# Sequence variants of a minibinder against dUTP diphosphatase

Target, dUTP diphosphatase: MQLKIKPVNESIKSLYMNHSTYHPGDSGIDLFITREITIPGNALSYIIDLGICCEALDDKQENVGYYLYPRSSMGKTPLRLSNSIGIIDSTYRGNIMAVVDNMSNNEYRLAVGNRLFQLCSADLKPITFDIVNSLSKTERGSGGIGSTGGTSA

Starting binder: VNFDDNVDKFNQKDRENFVRAVSGTVKNSREIEFEEDFQKELDKLLNKIEKTLREFKASGLSSKKLLREGRKLYIELHKLLVDYVTVYHQ

Co-folded model of the target and the binder:
């Protein structure tokens, strides 16, 4: 799967241009925390904006859906994904977001460059990525309301 | 996190932890740019939560009625935010 990553600003772009943990042939690409975040103890559904927009292409150069998974490092924290796994539709062009619960009574701090999440293809085939300035346009755009189970747009 | 937790059993520290969790979640939600129609719905709920939280703090965290209402609204916020990420990404 070929992933195109559009960072929302230059500092986030630098994180992905210098991606320290990506190796060709990997089944997942790690996503970075882009700012210092303090998640309160017992927080529910704390949204983390990852500051990137993406699209994925299969071997036939067709747009495909993909997943947001936790990394194993997240299991060592009190944070858990509120929705277990993120499904990202082939036509979604908005900011990639994660939603987490903090299972501890204590706050949990995240620093720029921490890695809790990864993007994977549906079949875990190897992923490559390119940093881009623009993504392909869709009827949904970056802010479409319609979901596969929602109201027609 | 246990959605069935009986708030009537909350001690003072539990009430303080609850206030911090709700306040932090509300502040974070206000700082994110959501899709416009969702933002309008979210803002109405956040306004209710902020009002209830101010009244609860003014009671010295002692009002059981405001604690129950605050918890109910926070679970409503949780459902709304999870739905946004799940549906909007699709």
């Amino acid at each position: 799967m070929q992933l195109k990553i559009k960072p929302v600003n230059e500092s986030i772009k630098s994180l992905y241009m210098n991606h320290s943990t990506y190796h060709p042939g990997d089944s997942g690409i790690d996503l970075f925390i882009t700012r210092e975040i303090t998640i309160p103890g017992n927080a529910l559904s704390y949204i983390i904006d990852l500051g990137i927009c993406c699209e994925a292409l299969d071997d036939k150069q067709e747009n495909v859906g993909y997943y947001l998974y936790p990394r194993s490092s997240m299991g060592k924290t009190p944070l858990r994904l509120s929705n277990s796994i993120g499904i990202i539709d082939s036509t979604y062009r908005g900011n990639i977001m994660a939603v987490v619960d903090n299972m501890s009574n204590n706050e949990y701090r995240l620093a720029v460059g921490n890695r809790l999440f990864q993007l994977c293809s549906a079949d875990l085939k190897p992923i490559t990525f390119d940093i881009v300035n623009s993504l392909s346009k869709t009827e949904r755009g970056s802010g479409g309301i319609g979901s596969t189970g929602g109201t027609s747009a | 996190v246990n959605f069935d937790d009986n708030v009537d059993k909350f001690n003072q520290k539990d009430r303080e932890n609850f206030v911090r969790a709700v306040s932090g979640t509300v502040k974070n939600s206000r700082e994110i740019e959501f899709e416009e129609d969702f933002q309008k719905e979210l803002d109405k709920l956040l306004n209710k939560i902020e009002k209830t939280l101010r009244e609860f703090k003014a009671s010295g965290l002692s009002s059981k009625k405001l604690l129950r209402e605050g918890r109910k609204l926070y679970i409503e916020l949780h459902k709304l935010l999870v739905d946004y990420v799940t549906v909007y990404h699709q």

All structures here are computed, and the effect of each swap is inferred from the predicted interface rather than measured.

1. Ala21Thr + Tyr88Gln is predicted to be neutral, so the starting binder remains the reference. Thr21 trades alanine's contact with target Asn42 for Pro40, Ala43 and the Gly41 backbone. Where Tyr88 only grazed target Tyr92, Gln88 lies against Ile88, Tyr92 and Met97 and pairs its main chain with Ile87 and Asp89. The binder shifts, however, and its His89 gives up much the same contacts, so gains and losses may cancel.

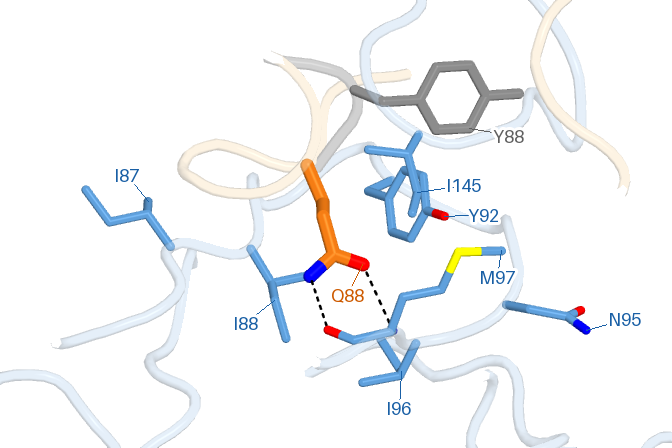
Tyr88Gln near target Ile87, Ile88, Tyr92 and Met97, with the old side chain gray, the new one orange and target residues blue. In every panel, a dashed line is a polar contact in that particular model; the text goes by what most predictions agree on, which may be fewer bonds.

2. With Gly24Leu + Thr25Val, the modelled interface deteriorates. Both positions are in helix 1 and originally just brush the target. Leu24 now rests on target Pro40 and Val25 on Ala43, while binder Val1 leaves target Leu44 for the Asn42 backbone. Extra hydrophobic bulk may fit this close approach poorly, though the swaps cannot be judged separately.

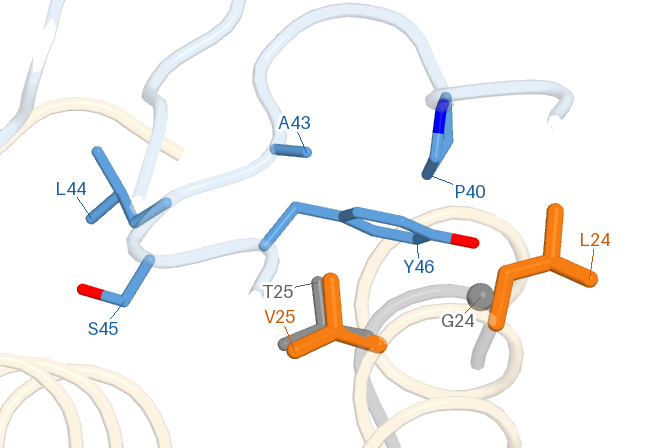
Gly24Leu and Thr25Val beside target Pro40, Ala43, Leu44 and Tyr46.

3. Glu35Phe + Asp37Asn is strongly disfavored by the calculation, which can no longer place the binder reliably. Neither Glu35, in the loop after helix 1, nor Asp37, in helix 2, has a steady target partner in the reference. The pair removes negative charge and adds an aromatic ring, but the contacts do not explain the loss.

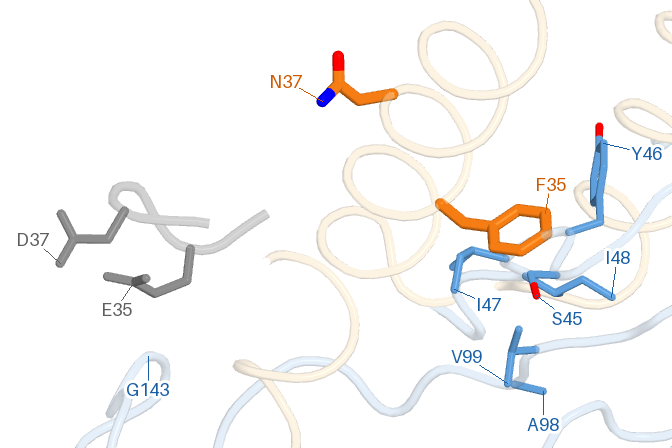
Glu35Phe and Asp37Asn overlaid on the reference pose, with target Tyr46, Ile47 and Val99.

4. Asn28Trp + Glu35Phe + His89Leu is far less likely to bind, by the model, and its position on the target is uncertain. In the reference, Asn28 hydrogen-bonds to target Arg35 and the Ile47 backbone, while His89 sits among target Ile88, Tyr92 and Met97 and bonds to the Met97 backbone. Replacing these polar side chains could be costly, but Glu35Phe, shared with the previous round, is also a suspect.

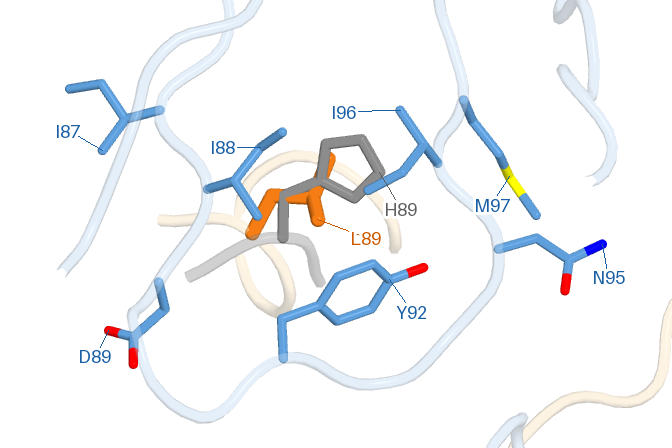
His89Leu with target Ile88, Asp89, Tyr92 and Met97.

5. For Gly24Glu + Val82Ala, predicted affinity falls sharply. Glu24 reaches target Pro40, putting a charged side chain beside a nonpolar ring. In helix 3, Val82 skimmed target Ser45, Ser82, Asn83 and Val99, whereas alanine stays near only Ser45. Crowding at one site and a gap at the other are plausible, although the contact changes look small for so large an effect.

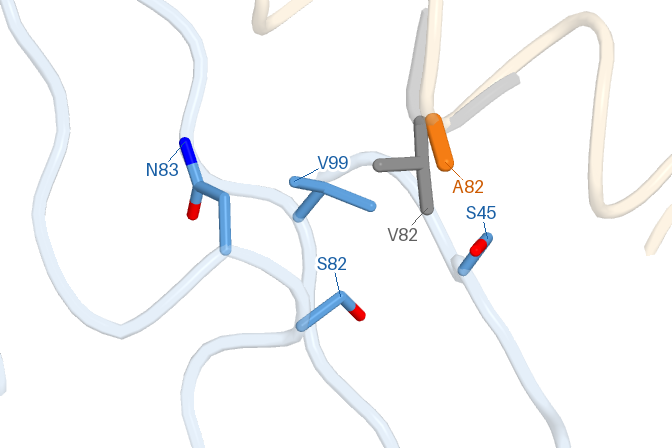
Val82Ala opposite target Ser45, Ser82, Asn83 and Val99.

6. Gly24Leu + Asp37Ser + His78Tyr is predicted to be deleterious. Tyr78 in helix 3 still covers target Leu44 and Ser45 and reaches Ser82, but loses histidine's hydrogen bonding to Ser45. Leu24 again meets target Pro40, Ser37 has no lasting partner, and a new salt bridge from binder Arg20 to target Glu107 does not compensate. Each replacement of Gly24 has accompanied a loss, suggesting little room there, though none was made alone.

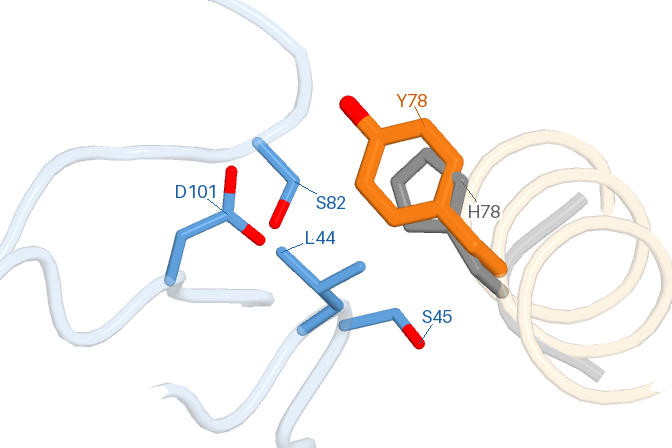
His78Tyr beside target Leu44, Ser45 and Ser82.

7. Val85Phe + Tyr88Ile is strongly favored by the calculation and becomes the reference. Val85 in helix 3 reached only target Val99; phenylalanine spans Ile47, Met97 and Val99, and its backbone bonds to Asn83. Binder Ile88 leans on target Tyr92 and pairs its main chain with Ile87 and Asp89. The binder shifts, bringing its Ile32 onto target Met97 and its Val82 onto target Ser82 and Asn83, while its Asn28 releases target Arg35. A ring covering hydrophobic strand residues is an attractive explanation, but the backbone pairing may contribute too.

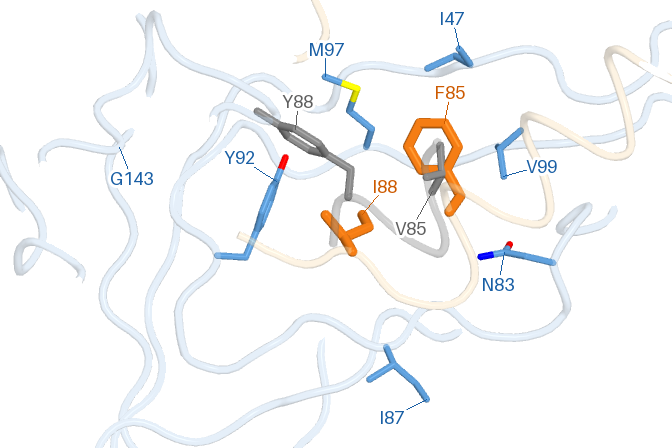
Val85Phe and Tyr88Ile with target Ile47, Ile87, Tyr92, Met97 and Val99.

8. On adding Thr25Trp + Glu35Gln, the modelled interface deteriorates severely, leaving no dependable binding geometry. Thr25 lies just off the target stretch from Ala43 to Tyr46, where an indole would probably be too large. Glu35 only brushes target Thr151, although its replacement cannot be cleared of blame.

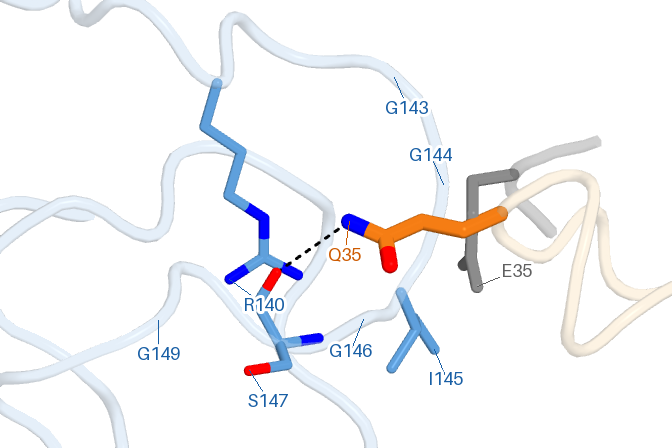
Glu35Gln near target Arg140 and Gly143 through Ser147.

9. Glu33Ala + Tyr84Arg leaves predicted affinity about level, and the reference stands. Ala33 comes lightly against target Gly144, Ile145 and Gly146, where glutamate had no steady contact. Binder Tyr84 touched target Met97 at the start, but in the present pose neither it nor arginine engages the target, which may explain the tolerance.

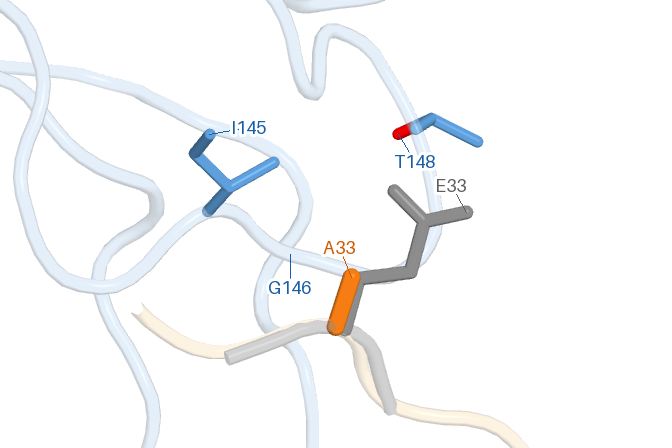
Glu33Ala near target Ile145, Gly146 and Thr148.

10. Asp37Glu + Val82Ile + Ile88Tyr is neither favored nor disfavored by the calculation, and is not kept. Tyr88 preserves the backbone pairing and the contact with target Tyr92, adding Gly86, Ile88 and Met97. Ile82 holds target Ser82 but loses Asn83, and binder position 37 stays out of contact. Since tyrosine can return at no net cost, Phe85 looks like the main source of the gain in round 7.

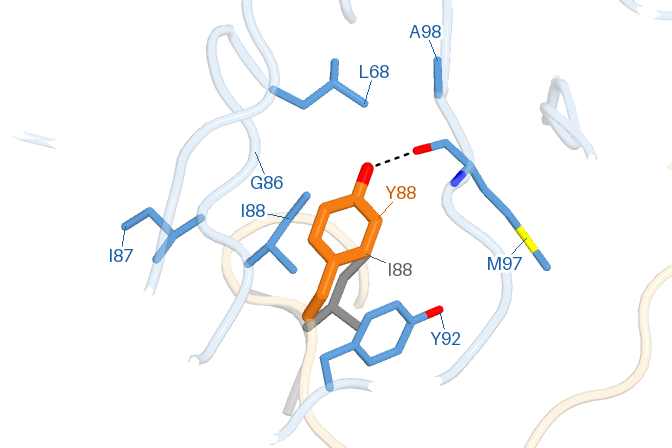
Ile88Tyr among target Gly86, Ile87, Ile88, Tyr92 and Met97.

11. With Asn17Arg + Asn28Ser, predicted affinity rises, and both helix 1 swaps are carried forward. Asn17 hovered near target Gly41 and Asn42, whereas the longer arginine reaches Asn105. Ser28 keeps the contact with target Tyr46 and the hydrogen bond to the Ile47 backbone, and now also nestles against Ile47. Nearby, binder Thr25 bonds to the target Leu44 backbone and binder Glu31 forms a salt bridge with target Arg35. The helix seems to seat better, through either swap or both.

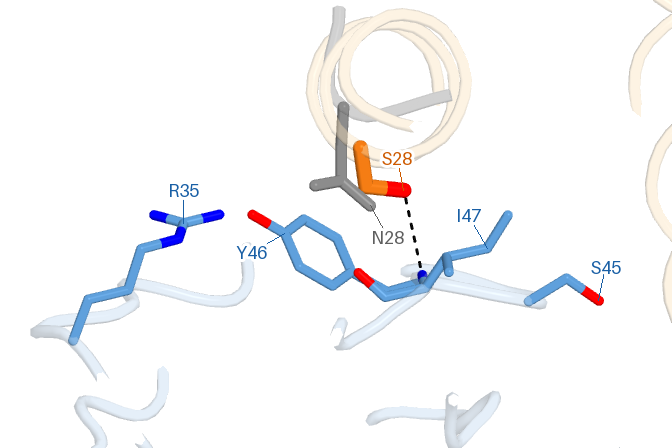
Asn28Ser beside target Arg35, Tyr46 and Ile47.

12. Phe34Gln + His89Tyr is predicted to be highly deleterious, and the model finds no convincing placement. In the reference, Phe34 is at the fringe of target Ile47 and Met97, and His89 rests on target Asp89. These modest contacts hardly account for the result; perhaps Phe34 supports the binder's own loop, or tyrosine fits poorly at its tail.

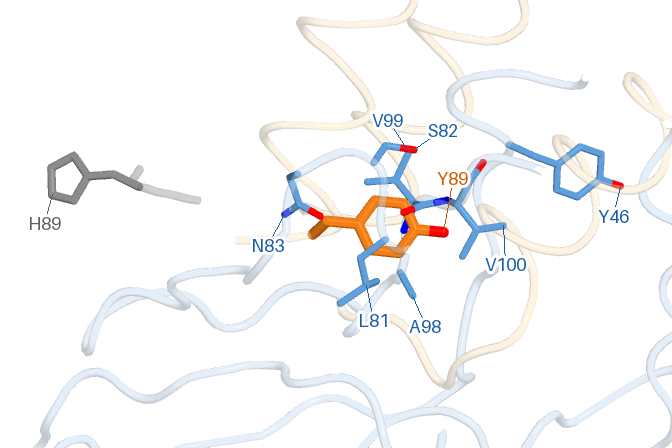
His89Tyr overlaid on the reference pose, with target Tyr46, Ser82, Asn83 and Val99.

13. Ile32Thr + Glu36Pro is about as likely to bind as the reference, by the model, and is set aside. Thr32, branched like isoleucine, retains target Ile47 and Met97 while losing Asp49. Pro36, at the start of helix 2 where proline is often tolerated, picks up target Gly146, and binder Glu35 meets target Gly146 and Ser147. These additions bring no net advantage.

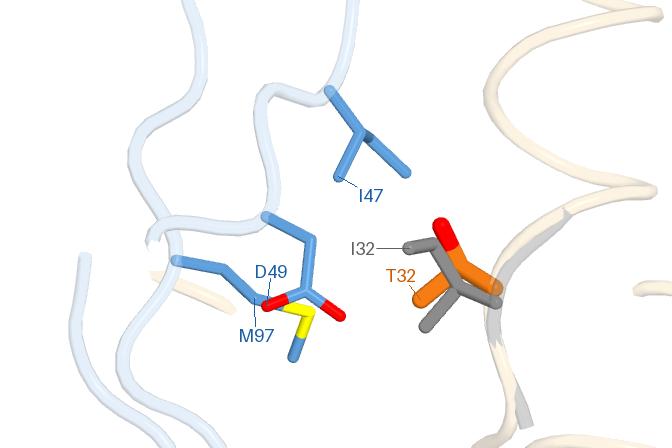
Ile32Thr against target Ile47, Asp49 and Met97.

14. Val1Asn + Glu36Pro + Ile88Gln is predicted to be beneficial, and this variant becomes the reference. Neither Asn1 nor Pro36 holds a target contact, and their predecessors offered little or none. Gln88 keeps the main-chain pairing with target Ile87 and Asp89 and the contact with Tyr92, while adding packing against target Ile88 and a hydrogen bond to the Met97 backbone. Its amide can bond where isoleucine's side chain cannot, making it the likeliest contributor, though it is not tested alone and gave no net gain in the setting of round 1.

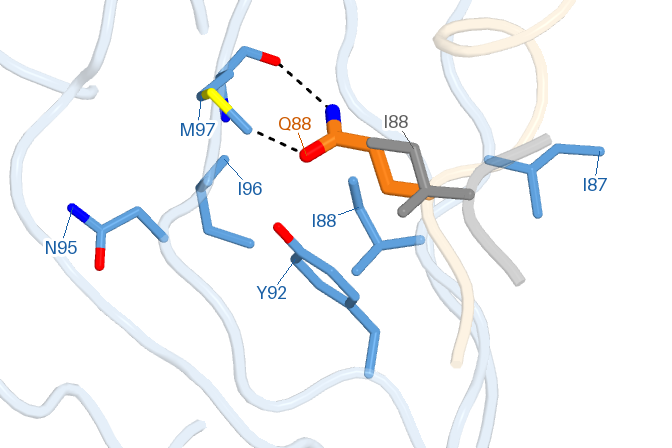
Ile88Gln among target Ile87, Ile88, Tyr92 and Met97.

15. After Asn2Met + Glu31Ser, the modelled interface is no better or worse, so neither swap is kept. Met2 settles on target Leu44, which asparagine only grazed, while Ser31 gives up the salt bridge to target Arg35. Either that bridge is worth little or the new hydrophobic contact offsets its loss.

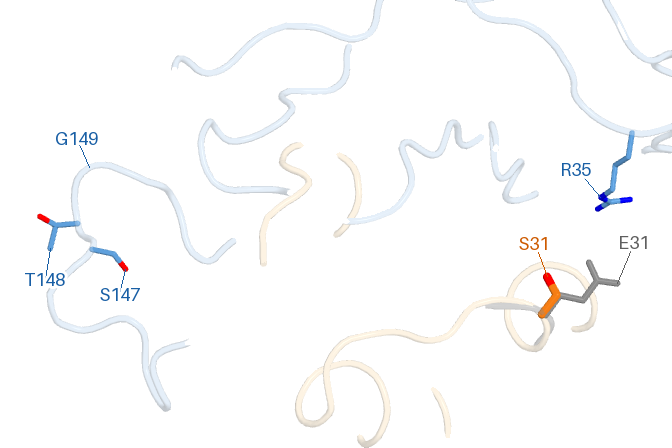
Glu31Ser near target Arg35, Ser147 and Thr148.

16. Arg17Asn + Ile32Val + Phe85Asp makes predicted affinity fall steeply. Asn17 loses target Asn105, and Val32 keeps target Met97 but not Ile47 or Asp49. Asp85 bonds to target Asn83 and touches Val99, yet no longer covers Ile47 and Met97, which binder Phe34 now contacts. Binder Thr86 also loses its backbone pairing with target Ile87. A carboxylate on this hydrophobic patch is probably the largest penalty, though all three swaps remove contacts.

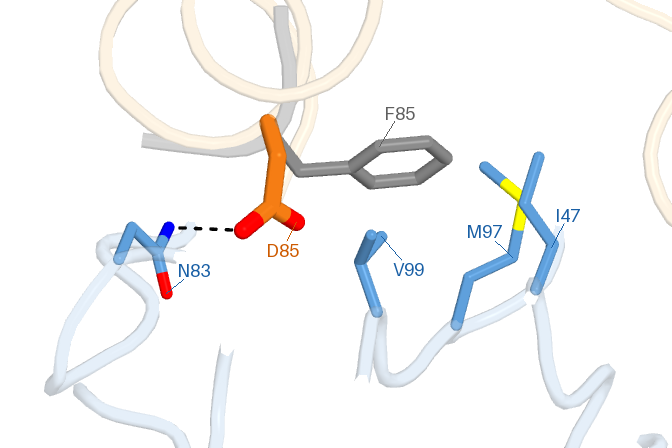
Phe85Asp facing target Ile47, Asn83, Met97 and Val99.

17. Thr86Ser + Gln88Tyr comes out neutral in the prediction, leaving the reference in place. Ser86 maintains the main-chain bond to target Ile87, which needs no particular side chain. Tyr88 reproduces glutamine's contacts and adds target Gly86, while binder Gln90 reaches target Arg93. In this pose, binder position 88 appears to accept either long polar residue.

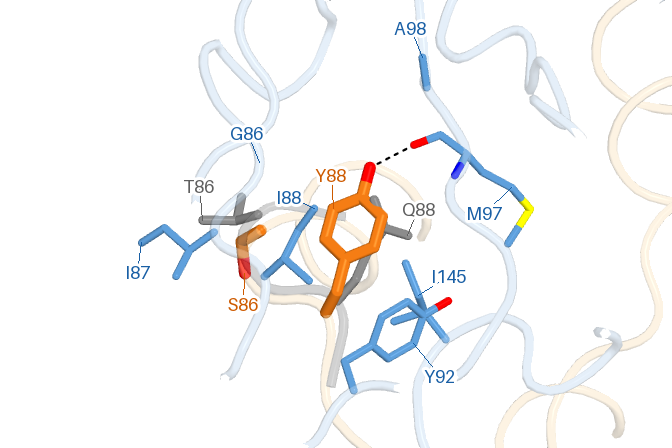
Thr86Ser and Gln88Tyr with target Gly86, Ile87, Tyr92 and Met97.

18. Ala21Gln + Phe85Val + Thr86His is heavily disfavored by the calculation. Gln21 exchanges target Ala43 for Asn42, His86 adds packing and hydrogen bonds at target Asn83 and Ile85, and Val85 touches target Ile47, Met97, Ala98 and Val99. Earlier in helix 3, however, binder His78, Leu81 and Val82 lose their packing against target Leu44, Ile47 and Ser82, respectively. The smaller residue at 85 and larger one at 86 may reseat the helix, trading its extended fit for local contacts.

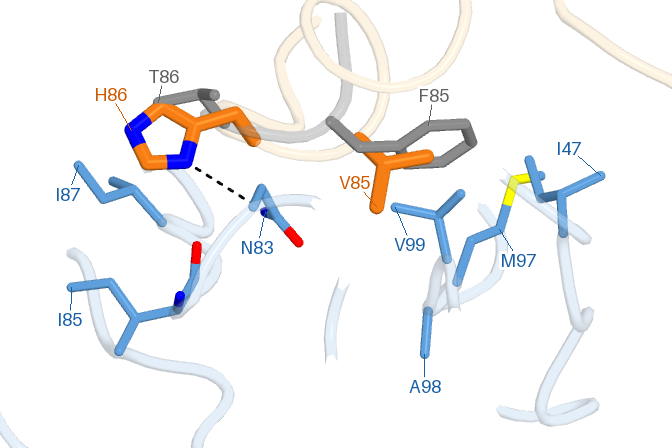
Phe85Val and Thr86His with target Ile47, Asn83, Ile85, Met97 and Val99.

The best design overall is the reference from round 14, which differs from the start by Val1Asn + Asn17Arg + Asn28Ser + Glu36Pro + Val85Phe + Tyr88Gln. The model is confident of its interface and rates it far more likely to bind than the starting binder.

Final binder: NNFDDNVDKFNQKDRERFVRAVSGTVKSSREIEFEPDFQKELDKLLNKIEKTLREFKASGLSSKKLLREGRKLYIELHKLLVDYFTVQHQ

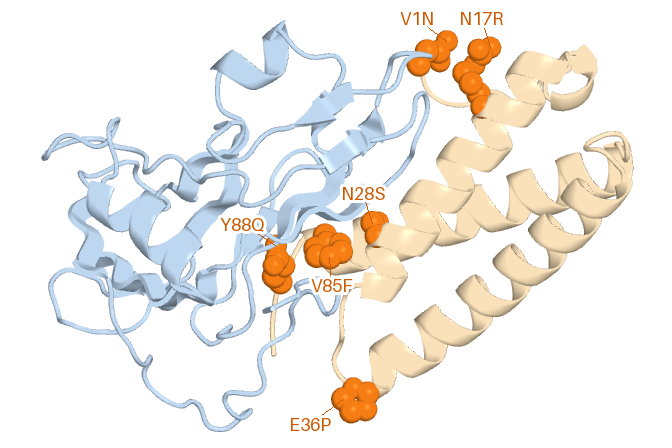
The final complex, with the target pale blue, the binder pale orange and side chains that differ from the start as orange spheres.

The predictions favor a binder that covers the target's hydrophobic Ile47, Met97 and Val99. Phenylalanine at binder position 85 is the best-supported choice, flanked by aliphatic Leu81 and Ile32, although threonine is tolerated at 32. Along helix 3, the favored designs keep Tyr74 and His78, rings that both pack and hydrogen-bond at target Leu44 and Ser45, and a branched hydrophobic residue at 82. Beyond that helix, they pair the main chain of binder residues 86 and 88 with the target at Ile87 and Asp89, with glutamine or tyrosine at 88 reaching target Tyr92 and Met97.

On helix 1, the predictions favor small residues facing the target: Ala21, Gly24, and hydrogen-bonding Thr25 and Ser28, together with a long Arg17 reaching target Asn105. Binder positions 31, 33 and 84 appear more forgiving. The calculations argue against bulk at 24 or 25 and a small or acidic residue at 85. They also counsel caution in replacing binder Phe34, Glu35, His78 or His89, though each was changed only alongside other swaps. Extra peripheral contacts do not rescue predicted affinity in variants that give up the central packing or backbone pairing.